# Fitting a nanobody to pyrimidine/purine nucleoside phosphorylase

How does a binder grip a surface where charged, polar and greasy groups sit side by side? Our site, on pyrimidine/purine nucleoside phosphorylase from Betaproteobacteria, mixes lysines and amides with alanines, glycines and aromatic rings. A binder has to cover nonpolar surface without leaving polar groups cut off from both water and a partner.

Here is the target: MSITEKIDGIAVATKANVYFDGKCVSHGIQFADGTKKSVGVILPATLTFNTGAPEVMEGVAGSCRVRLKGPDGEPGEWKTYGAGQSFDVPGNSSFDIEVSGEPYHYICHFG

Here is the starting nanobody: EVQLVESGGGLVQAGGSLRLSCVASGITVKDHNMAWYRQPPGNERDWVATIDRYGTNYADSVKGRFTVSRDNAKNTLYLQMNSLEPEDTATYYCWDQQSNIWGQGTLVTVSS

The two are predicted to dock like this:
């Protein structure tokens, strides 16, 4: 299982996105072909994110537990993801993410 | 303290247009990931549109009819709603992702 350690040839937005009073911080990045992603870190916390468009979360370091909102609006089962593992988040939905101990580092892919 | 105040809702005939406003304080809208959501009567809150520093994105049900925009000088987010349908009837909410603050909502009723 391959872990992304660096990304070359991108523009990075130097002003970070700061969420949940600093528990999640990310930087937007843009590839030469116009593709946009973000790179971020979640410190130990339990957080709820709302999604508009679908996302894919790719783990870079650390681990987390995630539960997606089910079609009936009730939380699904917790699943654990670590470095090199990805999980999909549906659009028009939400997910809970729990980080314990070490920070969770990620790349977010949109669409 | 972060506050979002929506306005511009009301009663409109099907096929009509309406522009909603969301005036923000305590944040700078140009630097934030912001969205419009709506809650139809008796239903869950649904995502409508997102705007961030890179662009906009829309739910399939509103694509081509609704446009999200912002006026950074007025620190205000807008939702232009055209070709309104009765199914667009809902309370519309402005949301700031970074602060996780919602507005109080503004009611839009589309009559047939």
């Amino acid at each position: 299982m391959s872990i992304t350690e660096k990304i070359d040839g991108i523009a990075v937005a130097t002003k970070a996105n700061v969420y949940f009073d600093g528990k999640c911080v990310s930087h937007g990045i843009q590839f030469a072909d116009g593709t946009k992603k973000s790179v971020g870190v979640i410190l130990p916390a339990t957080l709820t994110f709302n999604t508009g468009a679908p996302e894919v979360m790719e783990g870079v370091a650390g681990s987390c537990r995630v539960r997606l909102k089910g079609p009936d609006g009730e939380p699904g089962e917790w699943k654990t993801y670590g470095a090199g593992q990805s999980f999909d988040v549906p659009g028009n939905s939400s997910f809970d993410i729990e980080v314990s101990g070490e920070p969770y580092h990620y790349i977010c892919h949109f669409g | 303290e972060v506050q979002l105040v929506e306005s511009g809702g009301g009663l409109v005939q099907a096929g009509g247009s309406l522009r909603l406003s969301c005036v923000a304080s305590g944040i700078t809208v140009k630097d934030h990931n912001m969205a419009w959501y709506r809650q139809p009567p008796g239903n869950e809150r649904d995502w409508v549109a997102t705007i961030d520093r890179y662009g906009t994105n829309y739910a399939d049900s509103v694509k081509g009819r609704f446009t999200v925009s912002r006026d950074n000088a007025k620190n205000t987010l807008y939702l232009q709603m055209n070709s309104l349908e009765p199914e667009d009837t809902a309370t519309y909410y402005c949301w700031d992702q970074q602060s996780n603050i919602w507005g109080q909502g503004t009611l839009v009723t589309v009559s047939s």

Residues are numbered sequentially along each chain, not by an antibody scheme. Every structure here is a model, and every verdict on binding is a prediction from scoring its interface, not a measurement. Each variant is built on, and compared with, the current lead.

## CDR2 and the surface around target K36

We begin in CDR2 with Y54F. The tyrosine rests against target G28 and K36, with a backbone hydrogen bond to K36. Removing its hydroxyl is predicted to improve binding, and this becomes the current lead.

The phenylalanine loses that bond but extends its contacts to target A11, A13, I29 and Q30. Elsewhere, binder D52 gains a salt bridge to K36, and target N17 gains contact with binder Q98 while losing a hydrogen bond from binder R53. A less polar ring probably settles more easily on this largely nonpolar patch.

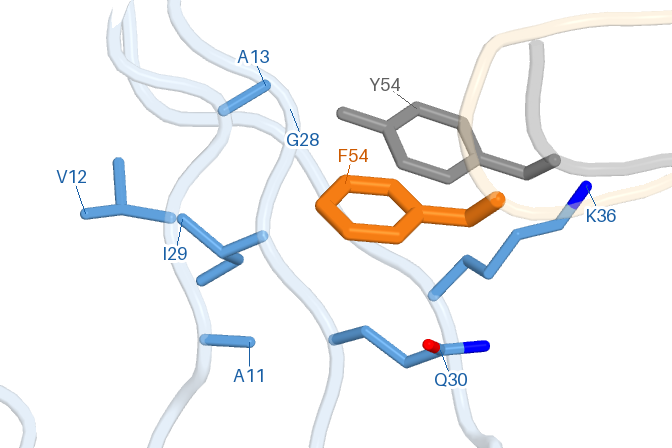
Y54F near target A11, A13, G28, I29, Q30 and K36, with the old side chain gray, the new one orange and target residues blue. In every panel, a dashed line is a polar contact in that particular model; the text goes by what most predictions agree on, which may be fewer bonds.

## The CDR loops along target A13 to Y19

Now take D52Q+Q98M. D52 holds that salt bridge, while Q98, in CDR3, hydrogen-bonds to target N17 and touches V18 and Y19. The pair is computed to be unfavorable. Q52 only grazes target F110, and M98 touches N17 and Y19 without the hydrogen bond. Either lost polar interaction could be responsible.

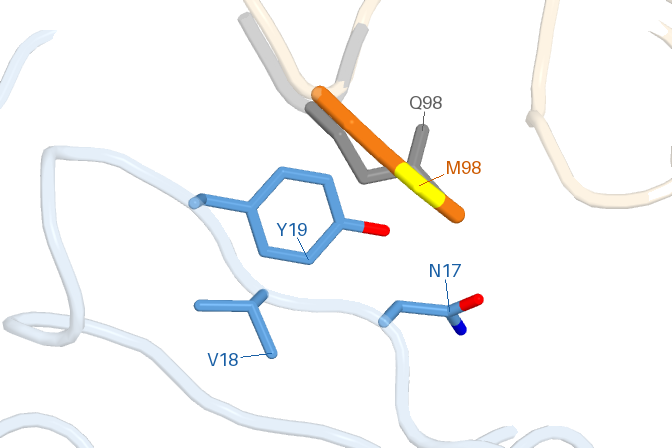
Q98M beside target N17, V18 and Y19.

In R53G+Q98L, the same glutamine changes along with the CDR2 arginine that lies against target A13. The modelled interaction gets much weaker. The nanobody cannot be placed reliably, so we have no new contacts to interpret.

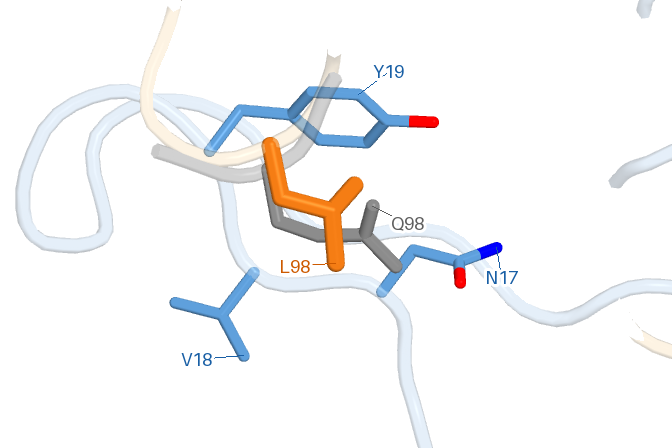
Q98L with target N17, V18 and Y19.

What about Q97M, in CDR3, where the glutamine leans on target Y19? This variant is far inferior by the score. Methionine still touches Y19, so the contacts do not explain the drop, although the amide may matter.

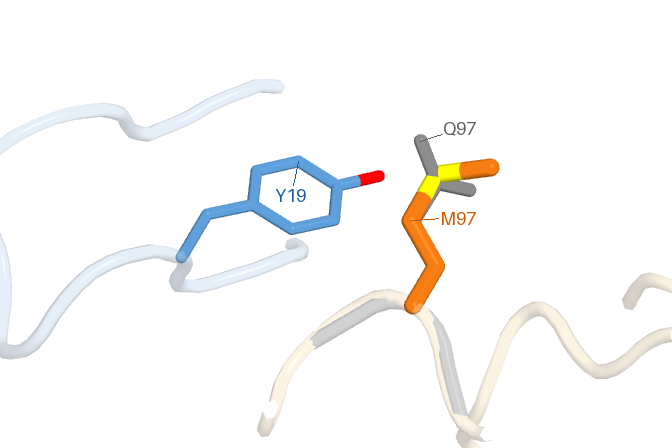
Q97M next to target Y19.

Over in CDR1, N33K replaces an asparagine that hydrogen-bonds to the same target tyrosine. It is predicted to impair binding severely, and no dependable arrangement of the complex emerges. A long, charged side chain plausibly cannot stand in for a short, neutral one here.

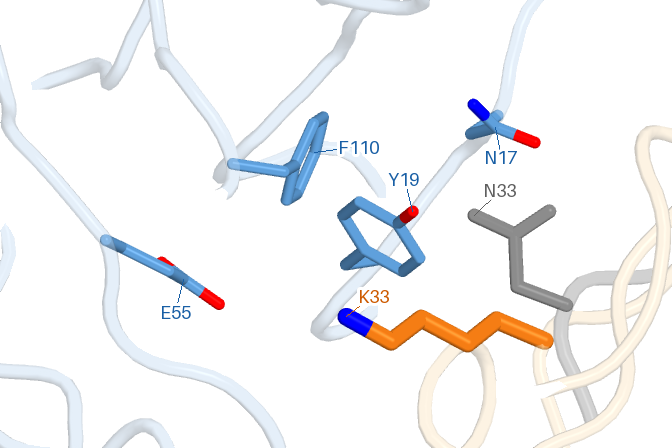
N33K among target N17, Y19, E55 and F110.

## CDR1 and CDR2, between target K15 and K36

F54W enlarges the ring that covers target A11, A13, G28, I29, Q30 and K36. Predicted binding is essentially unchanged, and the current lead keeps phenylalanine. Tryptophan retains all those neighbors except I29, which suggests that the patch accepts a bigger aromatic without rewarding it.

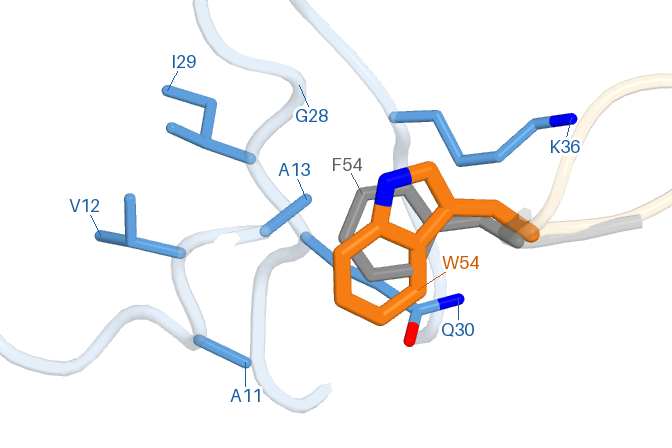
F54W with target A11, A13, G28, I29, Q30 and K36.

Next door, R53A trims the arginine that contacts target A13. The substitution is predicted to weaken binding. Alanine hardly reaches A13, and binder D31 loses its salt bridge to target K15. The long side chain may both cover surface and help position its neighbors.

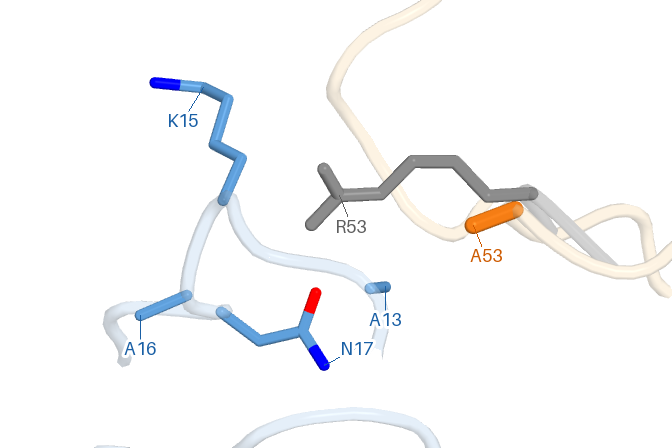
R53A near target A13, K15, A16 and N17.

D31E+G55R lengthens the CDR1 acid paired with target K15 and replaces a CDR2 glycine that just brushes target K36. Together they are computed to be strongly unfavorable. E31 keeps the salt bridge and R55 lies against K36, but binder R53 loses target A13 and binder F54 loses I29. An arginine beside a lysine could displace the loop through bulk or repulsion, though we cannot separate the two substitutions.

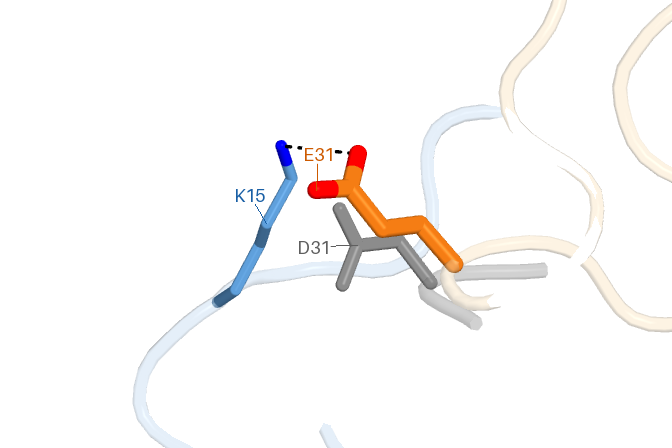
D31E beside target K15.

Further along CDR2 comes T56A+N57T, at residues that only skim target K36 and A53, respectively. The modelled interaction gets stronger, and both substitutions enter the current lead. Each new residue makes marginal contact with K36, while the backbone of binder G55 gains a hydrogen bond to it. The pair may act indirectly, by adjusting how the loop sits.

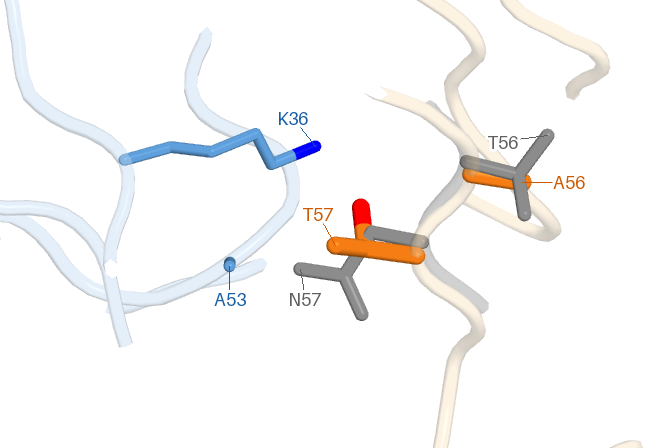
T56A+N57T with target K36 and A53.

Consider N33Y+F54D, which changes both the hydrogen-bond partner of target Y19 and the ring over the patch around target I29. By the score it is far inferior, and its binding geometry is uncertain. Crowding at position 33 and a charge on nonpolar surface at 54 are both possible causes.

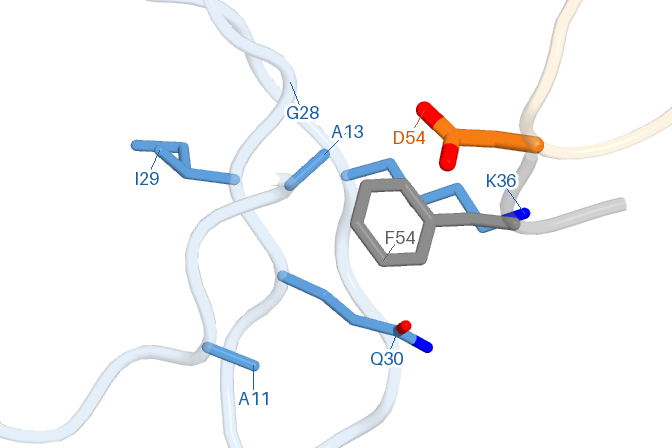
F54D with target A11, A13, G28, I29, Q30 and K36.

D52Y exchanges the aspartate that touches target K36, and forms a salt bridge with it, for an aromatic ring. This is predicted to strengthen binding, so we carry it forward.

Y52 lies against both K36 and target F110, and binder T57 now meets target A53, although the G55 backbone hydrogen bond disappears. A surface salt bridge often yields little, because both charges must shed water. A ring covering lysine's hydrocarbon stem and a nearby phenylalanine probably offers more.

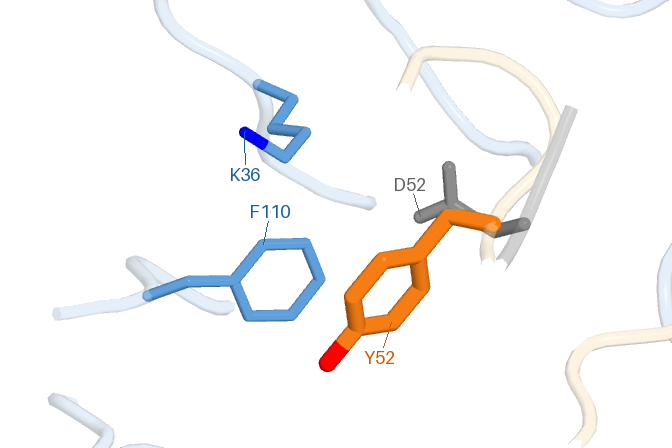
D52Y alongside target K36 and F110.

R53N+F54V shrinks adjacent CDR2 residues. In the current lead, R53 touches target A13 and hydrogen-bonds to the K15 backbone, while F54 spans its usual patch. The variant is predicted to weaken binding greatly. N53 makes only glancing contact with target A13, K15 and N17, and V54 retains just K36. Binder Q98 picks up target V18, apparently too little to offset the lost coverage.

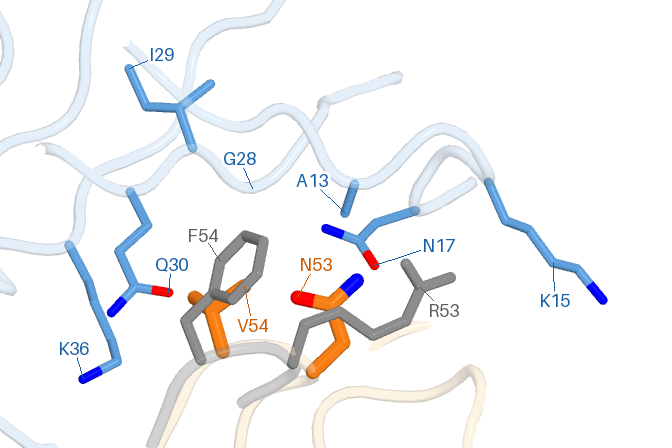
R53N+F54V among target A13, K15, N17, G28, I29, Q30 and K36.

With D31N+F54L, we neutralize the partner of target K15 and swap that same ring for an aliphatic side chain. The result is computed to be highly unfavorable. N31 touches K15 without a salt bridge. L54 gains a backbone hydrogen bond to target K36 but contacts only I29 and K36, and binder R53 loses target A13. Lost charge pairing, reduced coverage or both could be the cause.

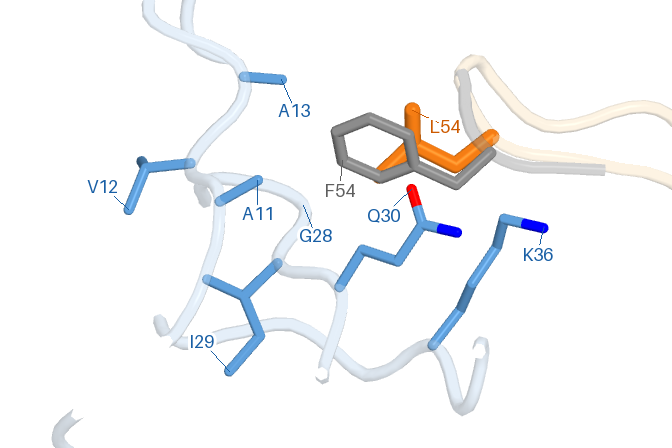
F54L near target A11, A13, G28, I29, Q30 and K36.

## The neighbors of target N17 and K36

Back in CDR3, Q98N shortens the amide that hydrogen-bonds to target N17 and touches Y19. The modelled interaction stays about the same, and glutamine remains in the current lead. Asparagine makes the same contacts, so exact length seems unimportant here.

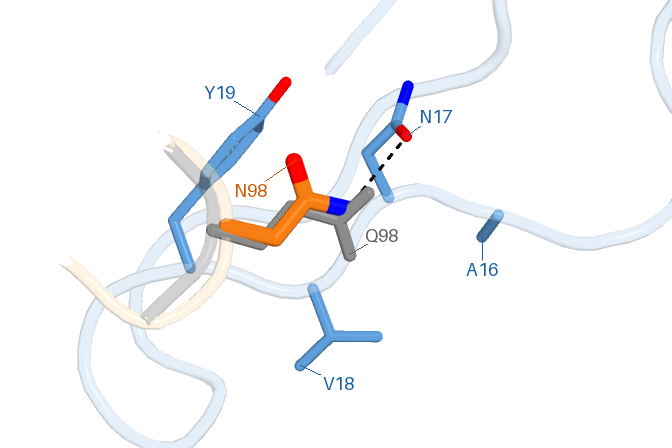
Q98N beside target A16, N17, V18 and Y19.

G55D puts an acid where the CDR2 glycine lightly touches target K36. It is predicted to impair binding sharply. D55 does form a salt bridge with K36, and binder Q98 gains target V18. However, binder Y52 loses target F110, F54 loses target A11, and framework D46 loses its hydrogen bond to target N92. Glycine's small size or backbone freedom may be what lets the surrounding contacts form, which would also fit the variant containing G55R.

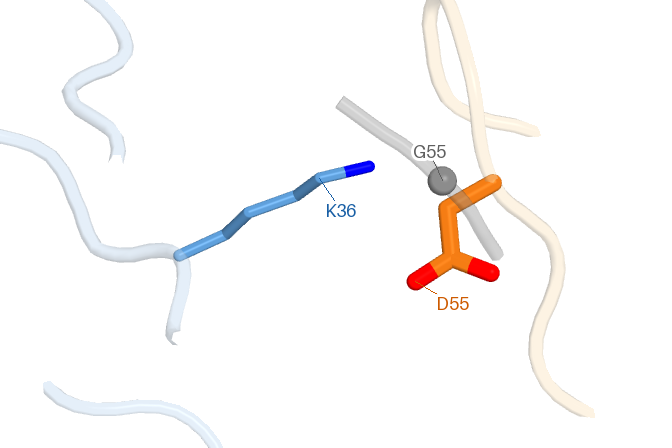
G55D next to target K36.

Q98V replaces the amide contacting target N17 and Y19 with a branched hydrocarbon. The modelled interaction becomes far weaker. Valine keeps Y19 but loses N17 altogether. Since asparagine is tolerated, and the methionine and leucine combinations are both inferior by the score, the hydrogen bond probably matters.

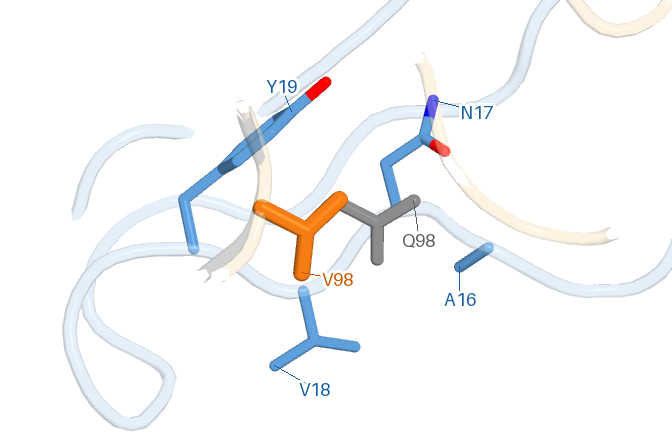
Q98V with target A16, N17, V18 and Y19.

## The interface as a whole

The best design overall carries D52Y+Y54F+T56A+N57T, all in CDR2. It is far superior to the start by the score, and its interface is modelled with confidence.

Its sequence is: EVQLVESGGGLVQAGGSLRLSCVASGITVKDHNMAWYRQPPGNERDWVATIYRFGATYADSVKGRFTVSRDNAKNTLYLQMNSLEPEDTATYYCWDQQSNIWGQGTLVTVSS

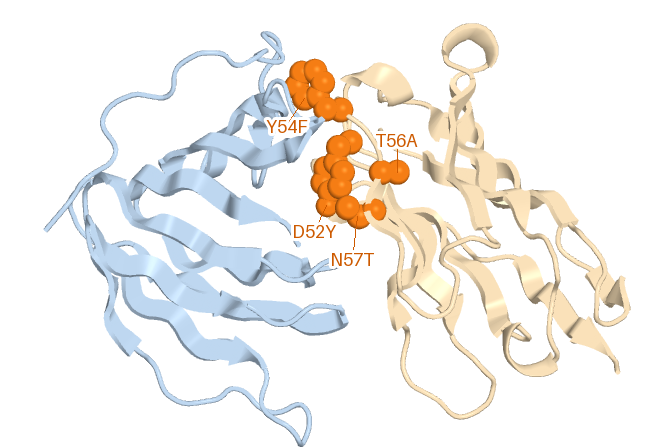
The final complex, with the target pale blue, the binder pale orange and the side chains that differ from the start as orange spheres.

So what does this target want? The predictions favor aromatic coverage from CDR2: tyrosine at 52 against target K36 and F110, and phenylalanine at 54, or tryptophan about equally, over the patch around target A13 and G28. They favor keeping arginine at 53 and glycine at 55, with A56 and T57 supported only as a pair.

Around that center, they favor amides: N33 and Q97 facing target Y19, and glutamine or asparagine at 98 facing target N17. The best model also retains the salt bridge from D31 to target K15. Binder W95 meets target N50, and framework E44, D46 and W47 engage the region around target K69 and N92, though no variant tests these residues.

The predictions argue against hydrophobic replacements for the CDR3 amides, lysine at 33, a truncated side chain at 53 and charged residues at 55. Every variant lacking a ring at 54 also fares poorly, though each carries a second substitution. In these models, preserving the fit of the whole loop counts for more than a salt bridge to target K36.